Client: The target is a DUF3168 domain-containing protein from Nocardia: MPRYPNVHEVLIALLSPIASTVKARRPAQPLPYNVVRRIGGNEDGITDRPVVRVDTYAATDERAEQLKEACRQRITESGGTLVGTILIDFAHEVSGGMDALASEPSDHRQSAVYQMSFRAS

The starting nanobody, numbered sequentially along the chain, is: QVQLQESGGGLEQAGDSLRLSCAASGLTSSNSRLGWFRQAPGKEREFVAYISLEFGGTYYTNSVKGRFTISRDNAKNTVYLQMNSLKPEDTAVYYCARARPNSPNLGPRGFDYWGQGTQVTVSS

Predicted structure:
Amino acid sequence: MPRYPNVHEVLIALLSPIASTVKARRPAQPLPYNVVRRIGGNEDGITDRPVVRVDTYAATDERAEQLKEACRQRITESGGTLVGTILIDFAHEVSGGMDALASEPSDHRQSAVYQMSFRAS
Amino acid sequence: QVQLQESGGGLEQAGDSLRLSCAASGLTSSNSRLGWFRQAPGKEREFVAYISLEFGGTYYTNSVKGRFTISRDNAKNTVYLQMNSLKPEDTAVYYCARARPNSPNLGPRGFDYWGQGTQVTVSS
């Protein structure tokens, strides 16, 4: 049975050098931070191709946009590199600058969607 | 020009805690990244931890993860390395360093300014 990397753990490791990165928003989370979530994607028994959303939160729209751009560069440049022992086959931006439904309207948020690819171990 | 000054080194027993400080001056950009390296006698300088001053992200080498915490003082250009649960293998000269702009390299060649170092000695 193929076992694929956990894309949330990969993104946390990849993005934590930029800013705090978590799987779920929590009350009183200090700004700025990222929230990462798998929203789709298929596996075929050899390769998993998750579709992931990255939400960036900051004190201003400008700072949220700057953080989003830093994360985008890190993610899109990660193809063919290792995060710990995990090889990222490729990573592409699918949609950028997308508003997501907010559960907390007081913070500034930017969203982007990526597709990543991992082989089974 | 960029200047980095470490302080807080000393002699500790295994299991104790110690906090190192790195005072930075001459930084010209909020996107600066500062790191800690260490060099034990007869060994190569190795990466320990870094922090982004722009967005506060952190990264640690596996051998210190969960024991060491890098942080910054928002009111100062000062970075701290809190070292808990010290082990004799943590004995080294600790260096503060500034990452080269736009370099992803976490080896010593990815850093362009270095402090003078501060000695940490952990006895068993």
């Amino acid at each position: 049975m193929p076992r694929y990397p956990n894309v949330h753990e990969v993104l946390i490791a990849l993005l934590s050098p930029i800013a705090s990165t978590v799987k779920a928003r929590r009350p009183a989370q200090p700004l700025p931070y990222n929230v990462v979530r798998r929203i789709g994607g298929n596996e075929d028994g050899i390769t998993d191709r998750p579709v992931v959303r990255v939400d960036t939160y900051a004190a201003t729209d400008e700072r949220a946009e700057q953080l989003k751009e830093a994360c985008r560069q890190r993610i899109t440049e990660s193809g063919g590199t290792l995060v710990g022992t995990i090889l990222i086959d490729f990573a592409h931006e699918v949609s950028g600058g997308m508003d997501a439904l907010a559960s907390e309207p007081s913070d500034h948020r930017q969203s982007a969607v990526y597709q990543m690819s991992f082989r089974a171990s | 020009q960029v200047q980095l000054q470490e302080s807080g080194g000393g002699l500790e027993q295994a299991g104790d805690s110690l906090r190192l400080s790195c005072a930075a001056s001459g930084l010209t950009s909020s996107n600066s990244r500062l790191g800690w390296f260490r060099q034990a006698p007869g060994k190569e300088r190795e990466f320990v931890a870094y922090i982004s001053l722009e967005f506060g992200g952190t990264y640690y080498t596996n051998s210190v993860k969960g024991r060491f915490t890098i942080s910054r003082d928002n009111a100062k250009n000062t970075v701290y390395l809190q070292m808990n649960s010290l082990k004799p293998e943590d004995t080294a000269v600790y260096y503060c360093a500034r990452a080269r702009p736009n370099s992803p390299n976490l080896g010593p060649r990815g850093f362009d300014y270095w402090g003078q170092g501060t000695q940490v000695t952990v006895s068993s």

Consultant: All the structures and binding changes here are computational predictions, not observations.

Client: What do the binder mutations S52F and G57L, both in CDR2, do?

Consultant: S52 grazes the target's P17 and I18, while G57 hydrogen-bonds to I18, backbone to backbone. The variant ranks worse than the start and has no reliable pose. Bulky side chains may not fit where the chains come so close.

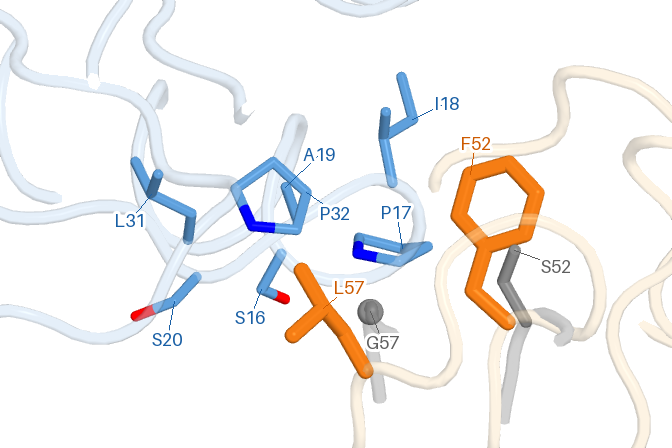
S52F and G57L near target P17, I18 and A19, with old side chains gray, new ones orange and target residues blue. Only one of the repeated predictions is pictured each time, with dashes for its possible hydrogen bonds; a bond that most other predictions lack is treated as absent in the text.

Client: What about E54D with F55L, also in CDR2?

Consultant: E54 makes a salt bridge and a backbone hydrogen bond with target R63. F55 nestles among the target's I18, A19, P32, R63, Q66 and L67. The pair is predicted to weaken binding, leaving the pose uncertain. Aspartate has less reach, and leucine may fill that largely hydrophobic site less well.

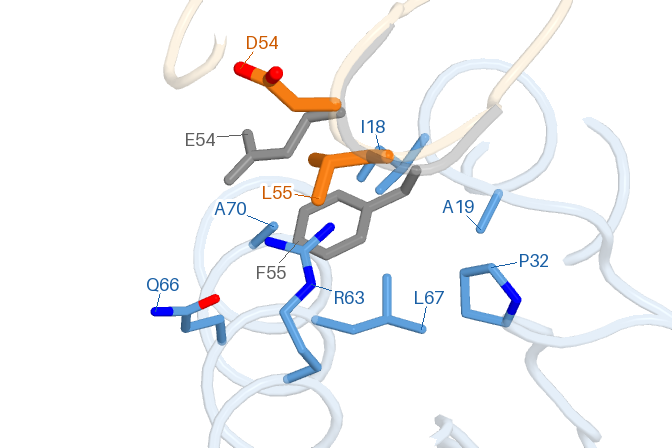
E54D and F55L on the earlier pose, near target I18, P32, R63 and L67.

Client: And G56M with G57H?

Consultant: G56 brushes target I18 and A19, and G57 pairs with the I18 backbone. The calculation disfavors this variant and cannot place it confidently. Glycines allow tight turns and close approach, which larger residues could spoil.

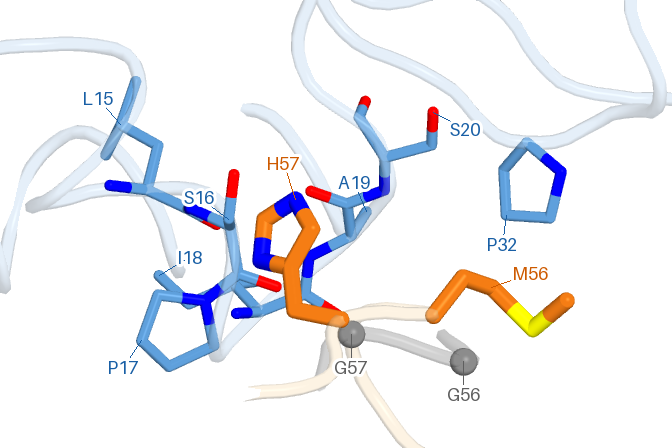
G56M and G57H on the earlier pose, near target P17, I18 and A19.

Client: How do S52N and P108V fare?

Consultant: S52 only skims target P17 and I18, and P108, in CDR3, has no lasting target contact. Together they are predicted to improve binding, making this the best design so far. N52 now rests against I18, while V108 still makes no consistent contact. Asparagine's extra reach may help, though the two mutations cannot be separated.

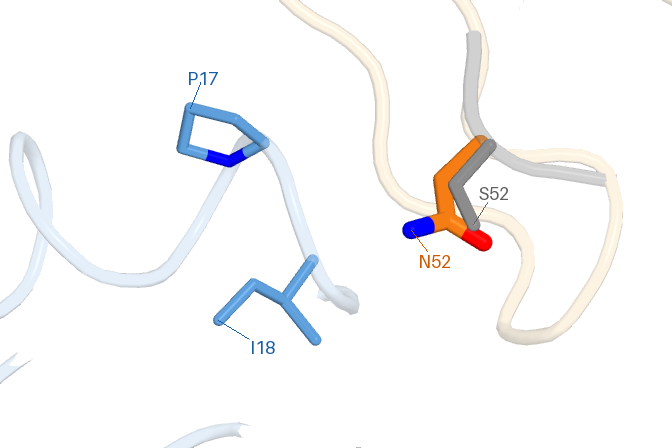
S52N beside target P17 and I18.

Client: Building on that, what about N52E and G56M?

Consultant: N52 lies against target I18, which G56 touches lightly. This ranks far worse than the best design so far, with no dependable pose. A charge beside hydrophobic I18 could be costly, as could losing the glycine.

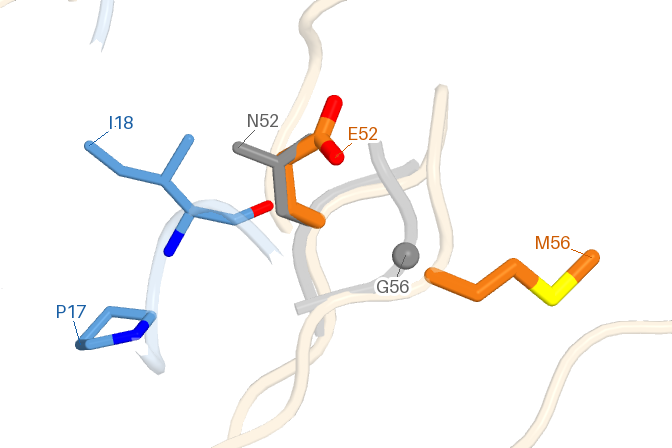
N52E and G56M on the earlier pose, near target P17 and I18.

Client: What happens with F55M and T58E?

Consultant: F55 fills the site around target I18, P32 and L67, and T58 shares a backbone hydrogen bond with target S16. Predicted binding weakens sharply, and the pose is unresolved. Flexible methionine may replace a flat ring poorly. Glutamate could in principle keep the backbone bond, but might alter the local shape.

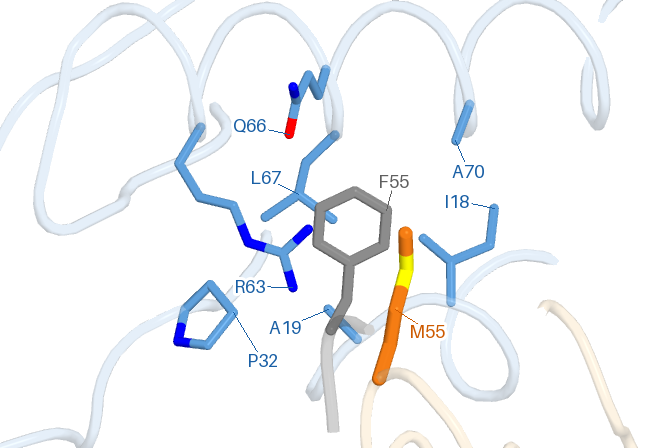
F55M among target I18, P32, R63 and L67.

Client: And Y50R with E54T?

Consultant: Y50, in CDR2, leans on target P17 and now also hydrogen-bonds to its backbone. E54 pairs with target R63. The variant is strongly disfavored by the calculation, and no trustworthy pose emerges. Tyrosine rings suit proline, so losing that fit may matter, and threonine cannot form the salt bridge.

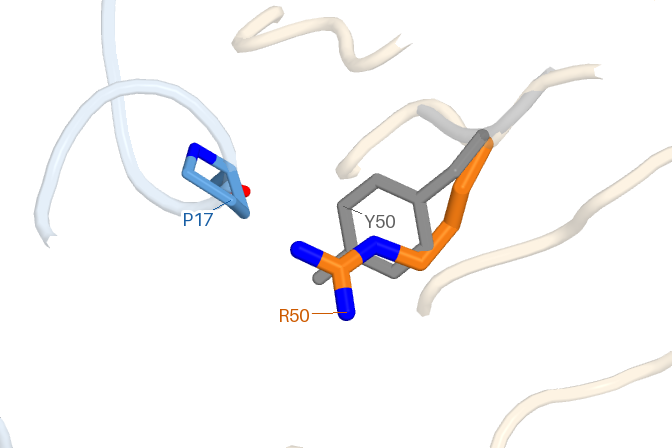
Y50R on the earlier pose, beside target P17.

Client: Suppose Y50R comes with F55Y instead?

Consultant: Y50 holds target P17, and F55 sits between the target's I18 and L67. This ranks worse, and the nanobody is modelled in a different pose. R50 lies against target E43, forming a salt bridge and a hydrogen bond to its backbone, while Y55 meets target R38, I39 and G40. The move suggests the original site suits this more polar pair less well.

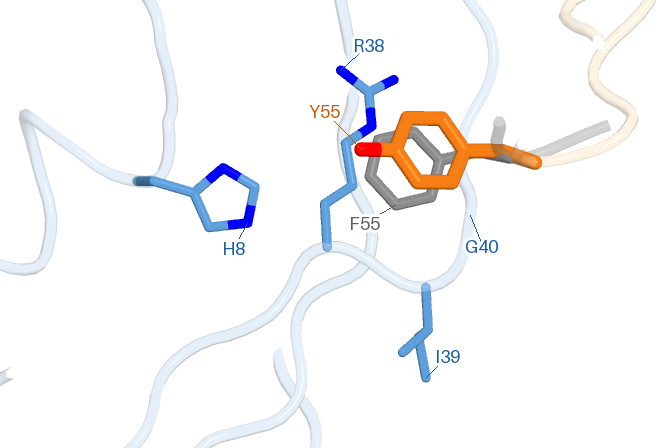
F55Y near target R38, I39 and G40, with the old binder laid onto the new pose.

Client: What do F55G and G56A give?

Consultant: F55 touches the broadest patch of target, whereas G56 just grazes target I18. They are predicted to impair binding greatly, with no convincing pose. Removing the ring probably leaves its site empty, and alanine may also restrict the turn.

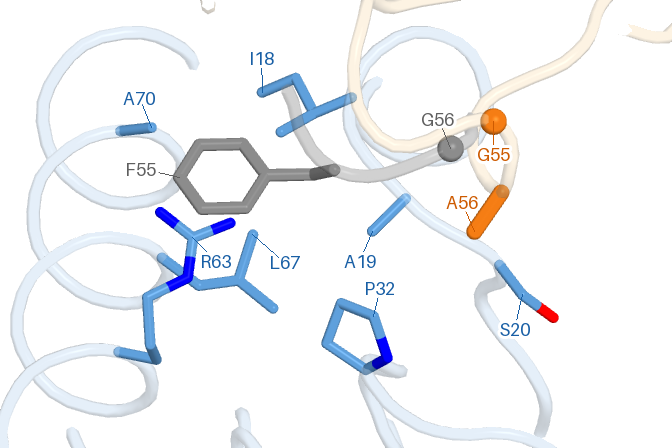
F55G and G56A on the earlier pose, near target I18, P32 and L67.

Client: How about E54L with P104I?

Consultant: E54 has its salt bridge and hydrogen bond to target R63, and P104, in CDR3, brushes target R74. The ranking is about unchanged, so neither is kept. L54 lies against R63, and I104 has no persistent contact. Leucine's contact with the arginine may offset the lost bonds, so the salt bridge looks replaceable.

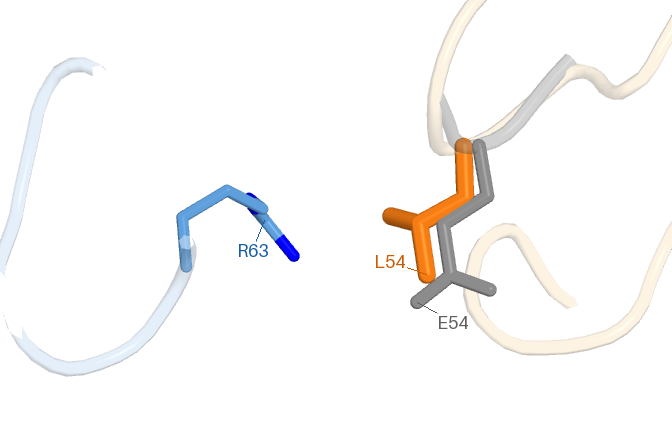
E54L beside target R63.

Client: What about L34M and Y59V?

Consultant: L34, in CDR1, makes no regular target contact, and Y59, in CDR2, only skims target P17 in this design. The pair is predicted to strengthen binding greatly and becomes the best design so far. V59 sits against P17, and binder N52 gains a hydrogen bond to the P17 backbone. Compact valine may let CDR2 settle closer. M34 makes no consistent contact, but an indirect contribution cannot be excluded.

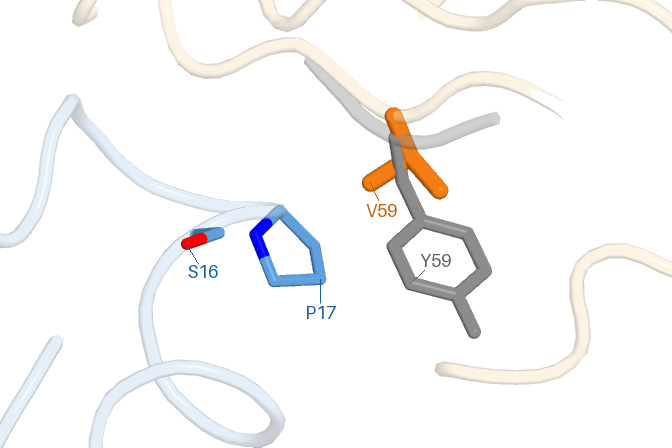
Y59V beside target S16 and P17.

Client: From there, what do G57W and P104Q do?

Consultant: G57 bonds to the backbone of target I18, and P104 lightly touches target R74. The calculation heavily disfavors them and settles on no clear pose. Tryptophan probably crowds the backbone pairing, though glutamine's share is unknown.

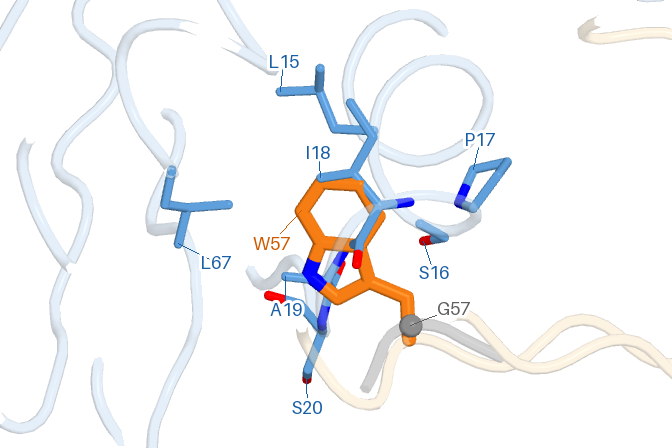
G57W on the earlier pose, near target P17, I18 and A19.

Client: And Y50T with G57Q?

Consultant: Y50 covers target P17 and bonds to its backbone, while G57 bonds to target I18. This ranks much worse, without a reliable pose. Threonine is probably too short to stand in for tyrosine, and glutamine adds bulk where space seems scarce.

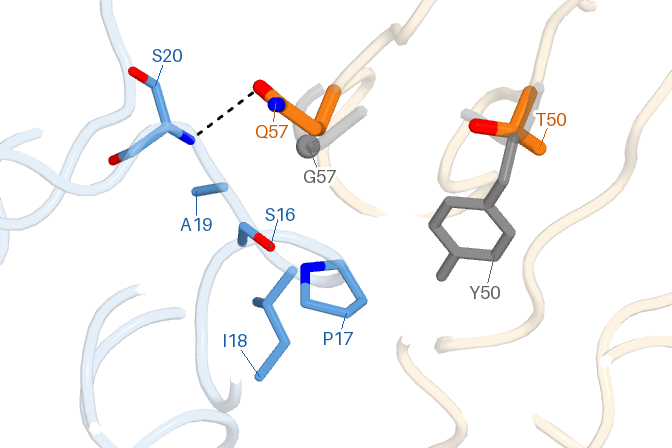
Y50T and G57Q near target S16, P17 and I18.

Client: What comes of E54Q and G56V?

Consultant: E54 engages target R63, and G56 skims target I18 and A19. A large loss of binding is predicted. Q54 merely brushes target Q66, and V56 hardly meets I18. Binder N52 also loses its bond to P17, and F55 its contact with R63. Since the variant with L54 is tolerated, lost charge alone is an unlikely explanation, and branched valine may distort the turn.

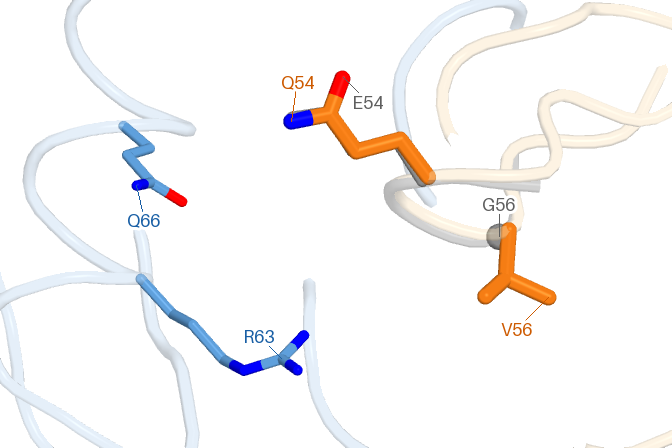
E54Q and G56V, with target R63 and Q66.

Client: How do N52S and G56R compare?

Consultant: N52 bonds to the backbone of target P17 and rests on I18, while G56 grazes I18 and A19. The variant ranks far worse. S52 makes only glancing contact with P17 and I18, and R56 hydrogen-bonds to the backbone of target L31. That bond apparently cannot make up for losing the asparagine, the glycine or both.

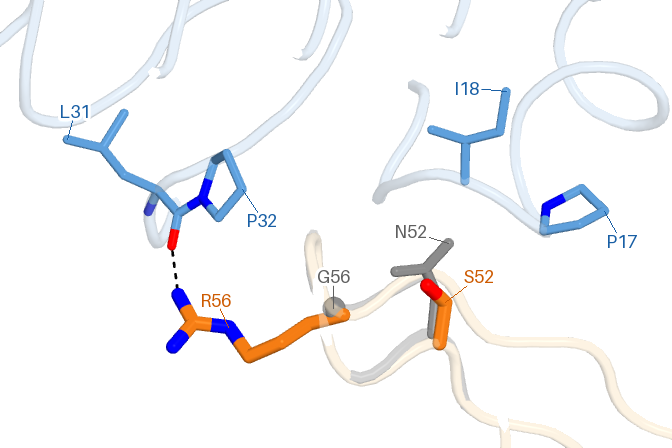
N52S and G56R near target P17, I18 and L31.

Client: And F55W with P104D?

Consultant: F55 occupies its site among target I18, P32 and L67, and P104 just reaches target R74. These are predicted to impair binding severely, and the pose is uncertain. Tryptophan may be too large for the site, although aspartate could contribute too.

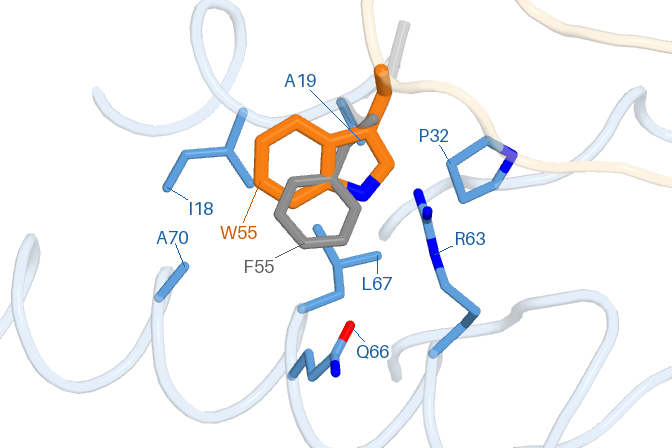
F55W among target I18, P32, R63 and L67.

Client: Which design is best overall?

Consultant: The one carrying L34M, S52N, Y59V and P108V, which ranks far better than the start and has a confidently predicted interface: QVQLQESGGGLEQAGDSLRLSCAASGLTSSNSRMGWFRQAPGKEREFVAYINLEFGGTVYTNSVKGRFTISRDNAKNTVYLQMNSLKPEDTAVYYCARARPNSPNLGVRGFDYWGQGTQVTVSS

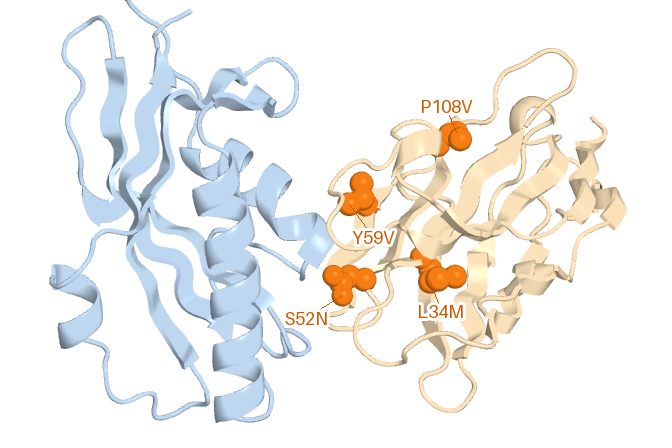
The final complex, with the target pale blue, the binder pale orange and side chains that differ from the start as orange spheres.

Client: So what does this target want from a binder?

Consultant: The predictions favor a CDR2 fitted closely against target S16 to A19, where a helix runs into a loop. On the binder, they favor phenylalanine at 55 for the site lined by target I18, A19, P32, R63, Q66 and L67. Around target P17, they favor tyrosine at 50 and asparagine at 52, both bonding to its backbone, and compact valine at 59. G57 and T58 supply backbone hydrogen bonds to target I18 and S16. Position 54 needs to reach target R63, apparently with either glutamate or leucine.

Avoid adding side chains at G56 or G57, or replacing Y50 or F55, since every such variant ranks worse. The mutations all come in pairs, so these preferences for single positions remain inferences.